# Substitutions in a minibinder against an Aquimarina DUF3052 protein

The starting design was a 70-residue minibinder modelled against a DUF3052 domain-containing protein from Aquimarina. All structures and outcomes described here were computed, and none was measured in an experiment.

Target sequence: MEASKIFKKLLVHKANRLLIYNAPDHYEAICHGISFDRQFTNAEKNVYDFIQIFAQKQEELEAVLPQIIPYATYDGLFWICYPKGTGNIKSNINRSTTWEAFSLINYKPVTQVAIDQTWTAMRGRPVDRVGK

Starting design: NEEIVEIDEEELKELAKGVKKDEELYKKFPKLMKKELKKYGKAVMVRFENHVFIMDEEGELDIFLEEDLQ

In silico complex, binder last:
Amino acid sequence: MEASKIFKKLLVHKANRLLIYNAPDHYEAICHGISFDRQFTNAEKNVYDFIQIFAQKQEELEAVLPQIIPYATYDGLFWICYPKGTGNIKSNINRSTTWEAFSLINYKPVTQVAIDQTWTAMRGRPVDRVGK
Amino acid sequence: NEEIVEIDEEELKELAKGVKKDEELYKKFPKLMKKELKKYGKAVMVRFENHVFIMDEEGELDIFLEEDLQ
């Protein structure tokens, strides 16, 4: 797993203030070369132009999304990461439930990338930014 | 020249006819891409509207906005 390839897919190079929330240990290991916050509670609102949220349980995901969104810049990078159905992690999160989770914060999915053999990242944008 | 197979635009437009929810395309295009992957044994690309779908030789799917690739 090559960090530069993953960060390019996630558009990390476009970001100035990063929140990476609940990341698995192997992912945090590849992030040692970048500056990021793990928690949002001490941050100013509207500060993170890159948010990446790892979750394995839909309930936890849906509970944390409303708490994190005030810290997101408008139309910044917003990624939900969940285990692949073909992976080894048991999870009730999948593509459809992630679409539902984004709708709770008035976002709509726009992109999706594989982080590794275990995790998928799905990007959402505010619904008024998703063109037709 | 044959490192990636791009699916024809007219076929994509036909597959997208009558689709009312974008989520359906996120199901239909990967199915078509997997079929083409099995046929050619090479990575597959779909370009549709402002999105680029790329499925590698192992079947891993990435979906990008076209603007983010430039």

The binder's fourth strand lay along a target strand, with binder Ile63 paired to target Gln112 through the backbone. Binder Phe64 and Leu65 rested on target Val113 and Thr111, respectively. Around them, binder Glu60 formed a salt bridge with target Lys84, Asp62 with target Lys9, and Asp68 with target Lys14 and Arg123. The binder's second helix met the target helix bearing Arg95, Ser96 and Trp99.

Each candidate carried substitutions in the binder and was compared with the reference, the best design up to that point.

## Ile7Val/Lys20Leu

Ile7Val/Lys20Leu outperformed the starting design in silico and became the reference. Loop position 7 made no lasting target contact before or after. In the first helix, Lys20 had made none either, whereas Leu20 lay against target Val110 and hydrogen-bonded through its backbone to target Arg95 and Trp99. Binder Val19 and Glu23 also engaged Arg95, and binder Lys21 replaced Glu23 against Trp99, although binder Asp22 lost its salt bridge to target Lys108. Leucine plausibly seated the helix on a nonpolar patch, but neither substitution was tested alone.

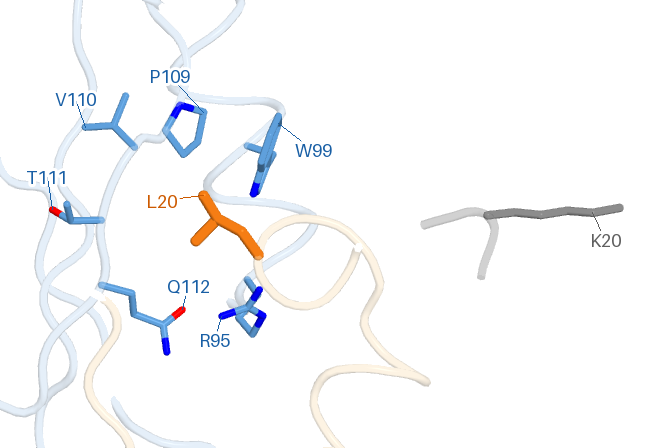
Lys20Leu near target Arg95, Trp99 and Val110, with the old binder overlaid on the new pose (old side chain gray, new side chain orange, target residues blue). Dashes in these pictures mark polar contacts in a single prediction; the description keeps to bonds found in a majority of the models.

## Glu23Gln/Asp62Ser

Glu23Gln/Asp62Ser was predicted to be very harmful. Gln23 lost the salt bridge to target Arg95. Ser62 still touched target Val113 and bonded to the Ala114 backbone, but no longer engaged target Lys9. Removing acids that faced basic residues probably contributed, and binder Leu20 and Lys21 also lost contacts with the target helix.

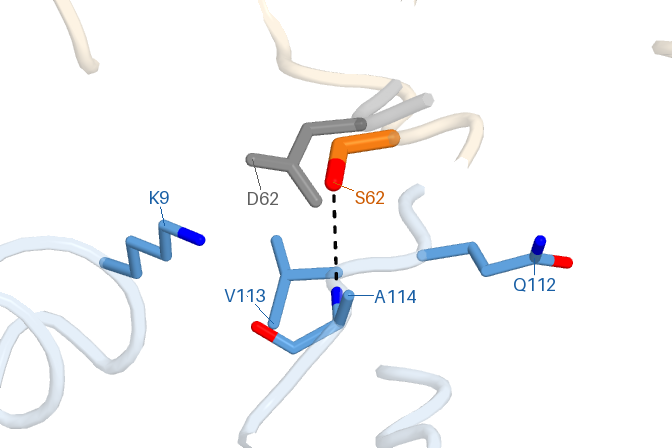
Asp62Ser beside target Lys9, Val113 and Ala114.

## Val19Lys/Asp68Asn

With Val19Lys/Asp68Asn, the design underperformed by a wide margin in silico and could not be placed reliably on the target. In the reference, Val19 in the first helix had bonded through its backbone to target Arg95, so a lysine there may have met repulsion. Neutral Asn68 could not have sustained the loop's salt bridges to target Lys14 and Arg123.

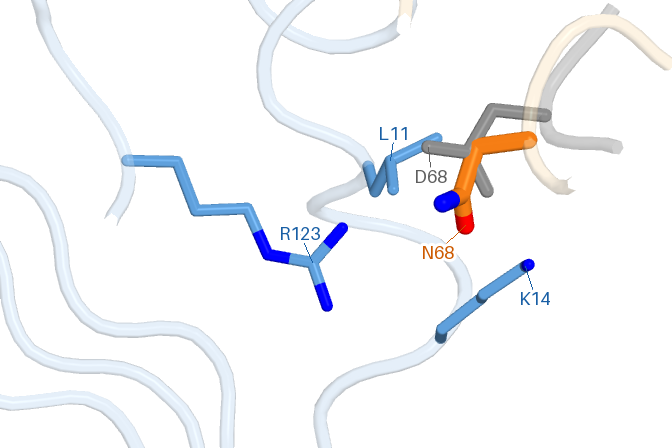
Asp68Asn overlaid on the reference pose, near target Leu11, Lys14 and Arg123.

## Glu60Arg/Asp62Glu

The Glu60Arg/Asp62Glu candidate greatly underperformed in silico. Arg60 put a positive charge beside target Lys84, presumably turning attraction into repulsion. Glu62 kept the salt bridge to target Lys9 but no longer packed against it. New hydrogen bonds appeared elsewhere, while those from binder Val19 and Leu20 to the target helix disappeared.

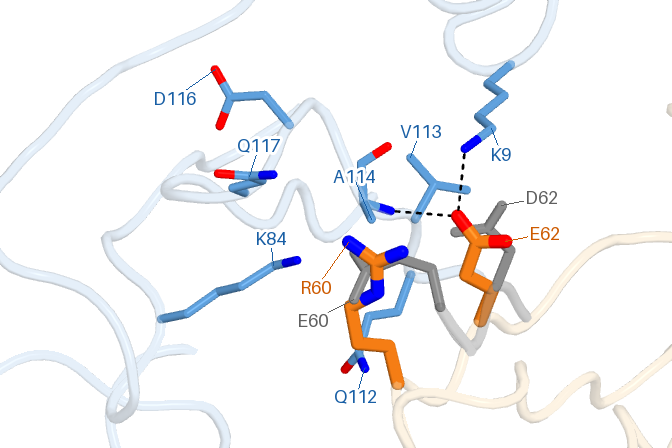
Glu60Arg and Asp62Glu with target Lys9, Lys84 and Val113.

## Leu20Gln/Glu60Tyr

Leu20Gln/Glu60Tyr was predicted to be harmful. Polar Gln20 made no persistent contact where leucine had covered target Val110, and neighboring binder residues let go of target Arg95 and Trp99. Tyr60 lay against target Lys84, Ala114 and Gln117 in place of the salt bridge. That added packing apparently did not offset the losses.

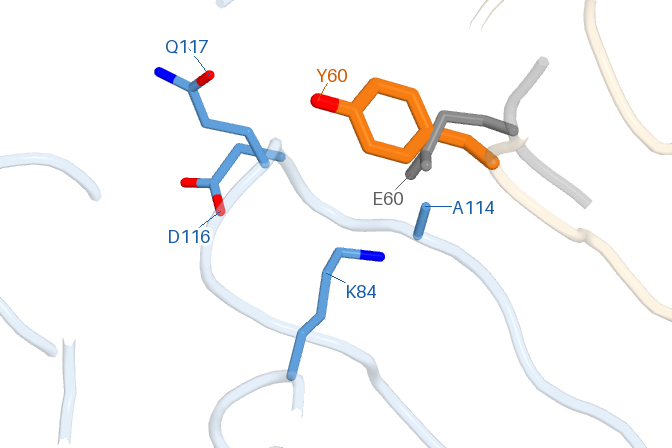
Glu60Tyr among target Lys84, Ala114 and Gln117.

## Tyr26His/Asp62Tyr

Tyr26His/Asp62Tyr underperformed severely in silico, yielding no trustworthy complex. Tyr26, in the second helix, had rested on target Arg95 and Gln112 and hydrogen-bonded to the latter, which a shorter histidine might not reach. Tyr62 put a bulky, neutral ring where a small acid had paired with target Lys9.

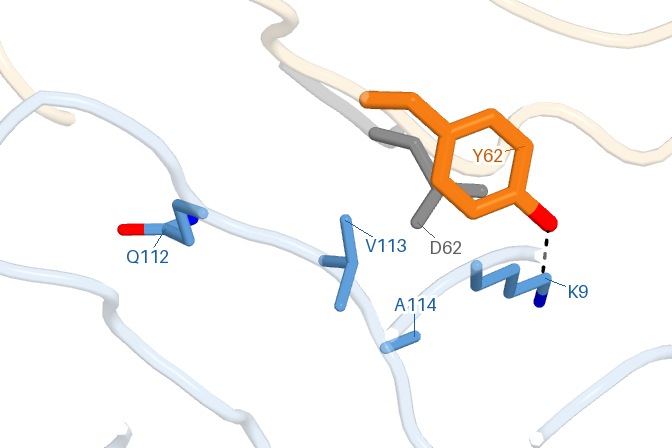
Asp62Tyr with target Lys9, Gln112, Val113 and Ala114.

## Lys21Leu/Tyr26His/Phe64Tyr/Leu65Ser

Together, Lys21Leu/Tyr26His/Phe64Tyr/Leu65Ser were predicted to be harmful. Leu21 preserved the contact with target Trp99, while His26 engaged target Arg95 but not Gln112. Tyr64 kept target Val113 and lost Lys9, and Ser65 only grazed target Val110 and Thr111, which leucine had covered. Binder Asp68 also lost its salt bridge to target Lys14. Thinner packing along the strand was one likely cost.

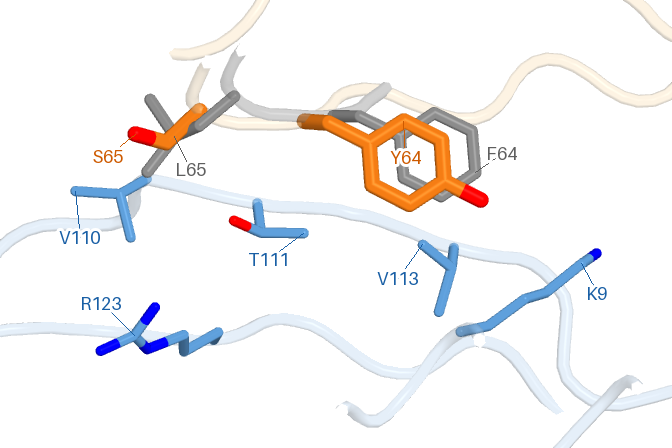
Phe64Tyr and Leu65Ser near target Lys9, Val110, Thr111 and Val113.

## Glu60Val/Phe64Tyr/Leu65Phe/Glu67Asp

Glu60Val/Phe64Tyr/Leu65Phe/Glu67Asp underperformed the reference heavily in silico. Val60 gave up the salt bridge to target Lys84, and Tyr64 again lost target Lys9. Phe65 touched target Val110 but not Thr111, suggesting that shape mattered there as well as hydrophobicity. In the following loop, Asp67 lost the glutamate's faint contact with target Arg125.

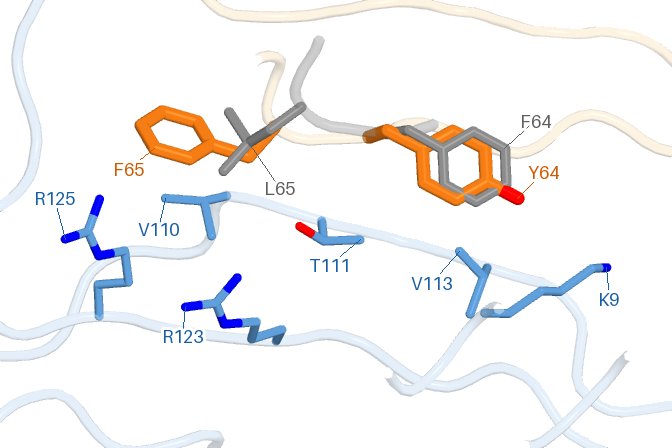
Phe64Tyr and Leu65Phe with target Lys9, Val110, Thr111 and Val113.

## Leu20Phe/Glu23Lys/Leu65Val/Asp68Glu

Leu20Phe/Glu23Lys/Leu65Val/Asp68Glu was predicted to be highly harmful, and the binder's position became uncertain. The substitutions resized the leucines that had met target Val110, reversed the charge facing target Arg95, and lengthened the acid facing target Lys14 and Arg123. Any of these could have contributed.

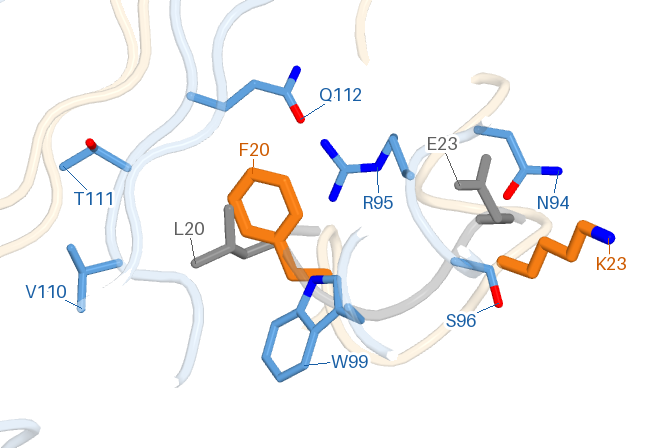
Leu20Phe and Glu23Lys superimposed on the reference pose, near target Arg95, Trp99 and Val110.

## Phe64Ser/Glu67Ala

The pair Phe64Ser/Glu67Ala greatly underperformed in silico and gave no dependable binding mode. Phe64 had lain against target Lys9 and Val113, whereas Glu67 had only brushed target Arg125. Loss of the aromatic ring therefore seemed the likelier cause, though it was not isolated.

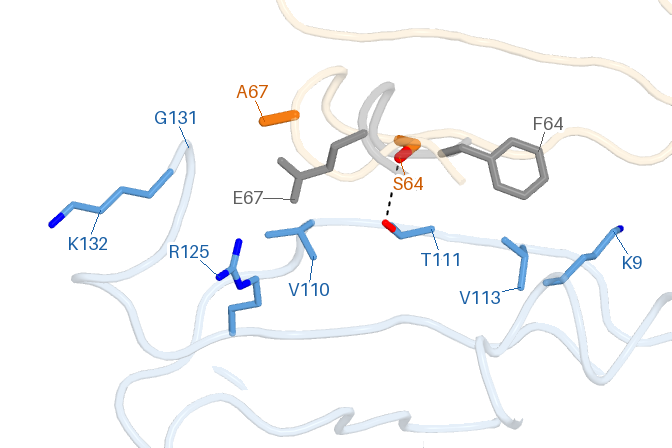
Phe64Ser and Glu67Ala with target Lys9, Val113 and Arg125.

## Leu65Ser/Glu67Asp

Leu65Ser/Glu67Asp was predicted to be very harmful, leaving the complex poorly defined. Serine removed the nonpolar bulk over target Val110 and Thr111, and aspartate shortened the reach toward target Arg125. An earlier candidate containing Leu65Ser had stayed in place and suffered less, a difference the contacts did not explain.

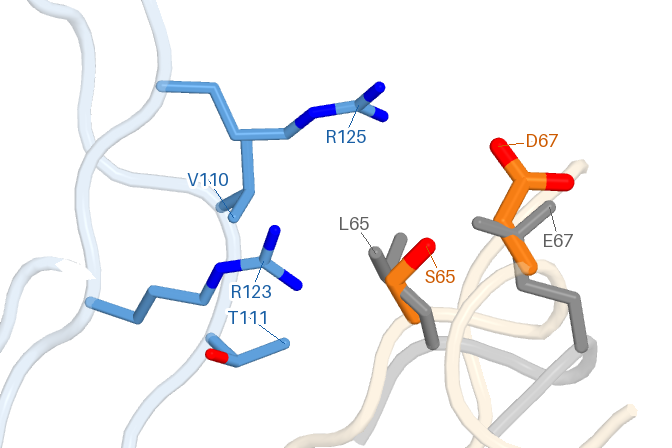
Leu65Ser and Glu67Asp beside target Val110, Thr111 and Arg125.

## Val19Leu/Asp56Glu/Leu65Arg/Asp68Arg

The candidate bearing Val19Leu/Asp56Glu/Leu65Arg/Asp68Arg underperformed severely in silico, with no reliable placement. Val19 had contacted the target only through its backbone, and Asp56, in the third strand, had no regular partner. The arginines seemed more disruptive, as one replaced a packed leucine and the other reversed the charge facing target Lys14 and Arg123.

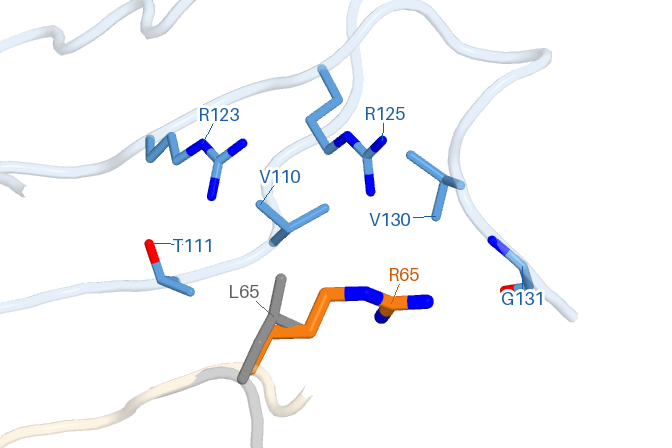
Leu65Arg overlaid on the reference pose, near target Val110, Thr111, Arg123 and Arg125.

## Asp62Glu/Phe64Met

Asp62Glu/Phe64Met was predicted to be strongly harmful. Glu62 retained the salt bridge to target Lys9 and the bond to the Ala114 backbone, and both new residues touched target Val113. However, neither packed against Lys9 any longer, and binder Leu20, Lys21 and Glu23 lost contacts with the target helix. The site appeared to depend on a close fit that similar chemistry did not supply.

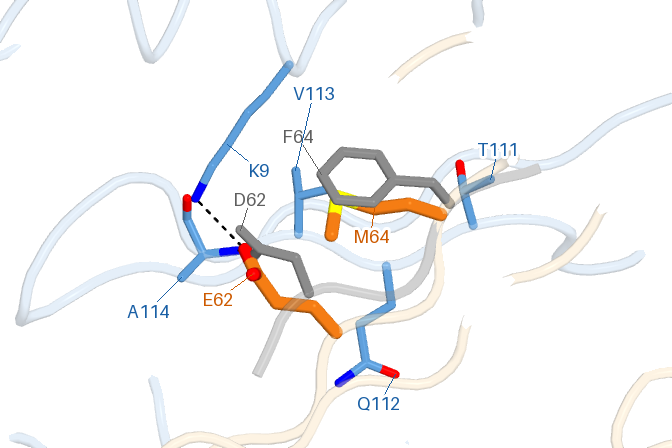
Asp62Glu and Phe64Met with target Lys9, Val113 and Ala114.

## Glu60Lys/Asp62Glu

In silico, Glu60Lys/Asp62Glu underperformed by a large margin. Like arginine before it, Lys60 placed a positive charge near target Lys84. Glu62 again kept its salt bridge, but both it and binder Phe64 stopped packing against target Lys9. Repulsion need not have been the whole explanation, since Asp62Glu had also fared poorly in a candidate with Glu60 intact.

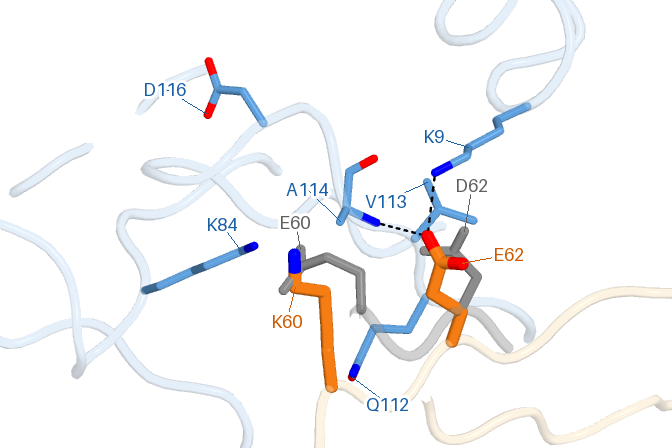
Glu60Lys and Asp62Glu near target Lys9, Lys84 and Ala114.

## Leu12Ile/Pro30Lys

Leu12Ile/Pro30Lys was predicted to be helpful and was carried into the reference. Neither position, in the first and second helices respectively, held a target contact before or after. Binder Leu20 gained packing against target Thr111 while losing its backbone bonds to Arg95 and Trp99, and the binder Lys21 backbone bonded to target Ser96. These exchanges did not clearly explain the gain. Replacing proline, which lacks a backbone amide hydrogen, may have steadied the second helix.

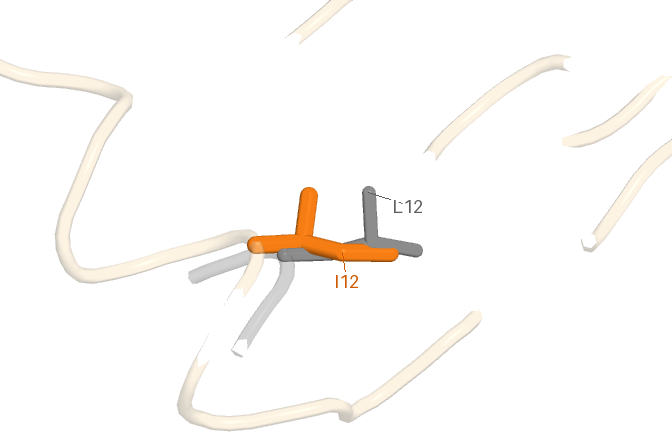
Leu12Ile, with no target residue near enough to be shown.

## Leu65Gly/Asp68Glu

Leu65Gly/Asp68Glu greatly underperformed the updated reference in silico. Gly65 made backbone hydrogen bonds to target Val110 and Thr111 but had no side chain to cover them. Glu68 kept target Arg123, yet traded target Leu11 and Lys14 for Val110 and Arg125. Binder Asp62 and Phe64 also lost their packing against target Lys9, suggesting a less favorable seating of the strand.

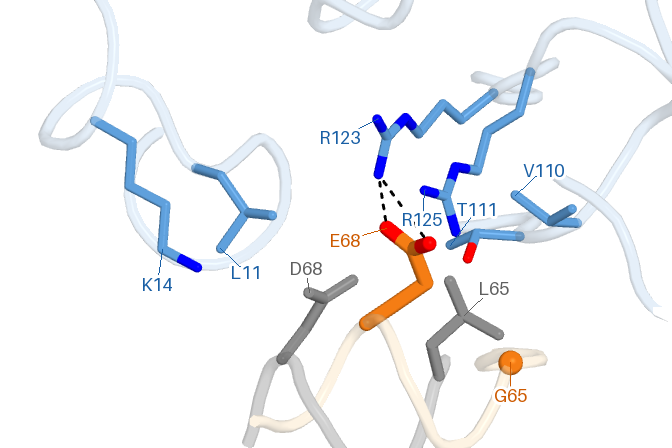
Leu65Gly and Asp68Glu with target Lys14, Val110, Thr111, Arg123 and Arg125.

## Glu9Asn/Lys21Arg/Phe53Tyr/Glu57Lys

Glu9Asn/Lys21Arg/Phe53Tyr/Glu57Lys outperformed the reference in silico and replaced it. Arg21 kept the lysine's contacts with target Ser96 and Trp99 and added a backbone-to-backbone bond with Ser96. Binder Glu23 gained contacts with target Asn94 and the Arg95 backbone, and the binder Leu61 backbone bonded to target Gln112. Binder loop positions 9 and 57 and strand position 53 had no lasting target contact in either form. Arg21 was thus a plausible contributor, but indirect effects of the others could not be excluded.

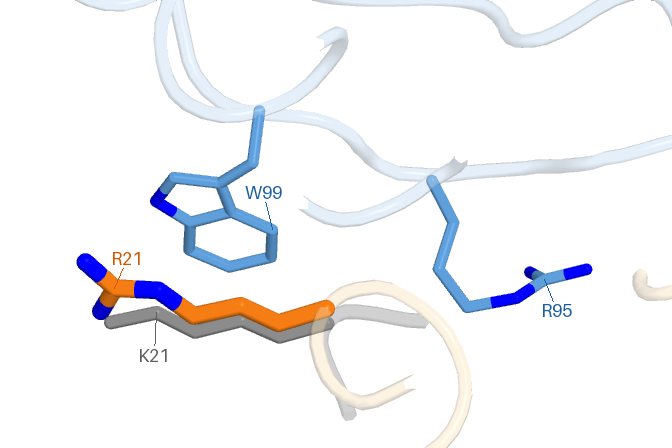
Lys21Arg beside target Arg95 and Trp99.

## Ile7Val/Glu9Asn/Leu12Ile/Lys20Leu/Lys21Arg/Pro30Lys/Phe53Tyr/Glu57Lys

These accumulated substitutions made up the best design overall. It far outperformed the starting design in silico, and its interface was predicted with confidence.

Final design: NEEIVEVDNEEIKELAKGVLRDEELYKKFKKLMKKELKKYGKAVMVRFENHVYIMDKEGELDIFLEEDLQ

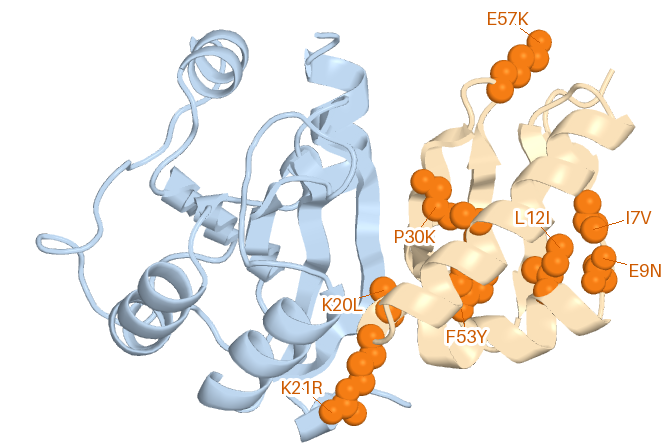
The final complex, with the target in pale blue, the binder in pale orange and side chains that differ from the start as orange spheres.

The predictions favored a binder strand paired with target Gln112 through Ile63, with a nonpolar center flanked by acids. Binder Phe64 suited target Lys9 and Val113, and Leu65 suited target Val110 and Thr111. The favored acids were Glu60 facing target Lys84, Asp62 facing target Lys9, and Asp68 facing target Lys14 and Arg123. On the binder's helices, the predictions favored a leucine at position 20 against target Trp99, Val110 and Thr111, a long side chain such as arginine at 21 over Trp99, and an acid at 23 and tyrosine at 26 beside target Arg95.

They argued against neutralizing or reversing these acids, lengthening the aspartates to glutamate, and changing the size or polarity of binder Leu20, Phe64 or Leu65. Because substitutions always came in groups, each preference remained an inference, but every candidate that improved on its reference left the fourth strand and the loop after it unchanged.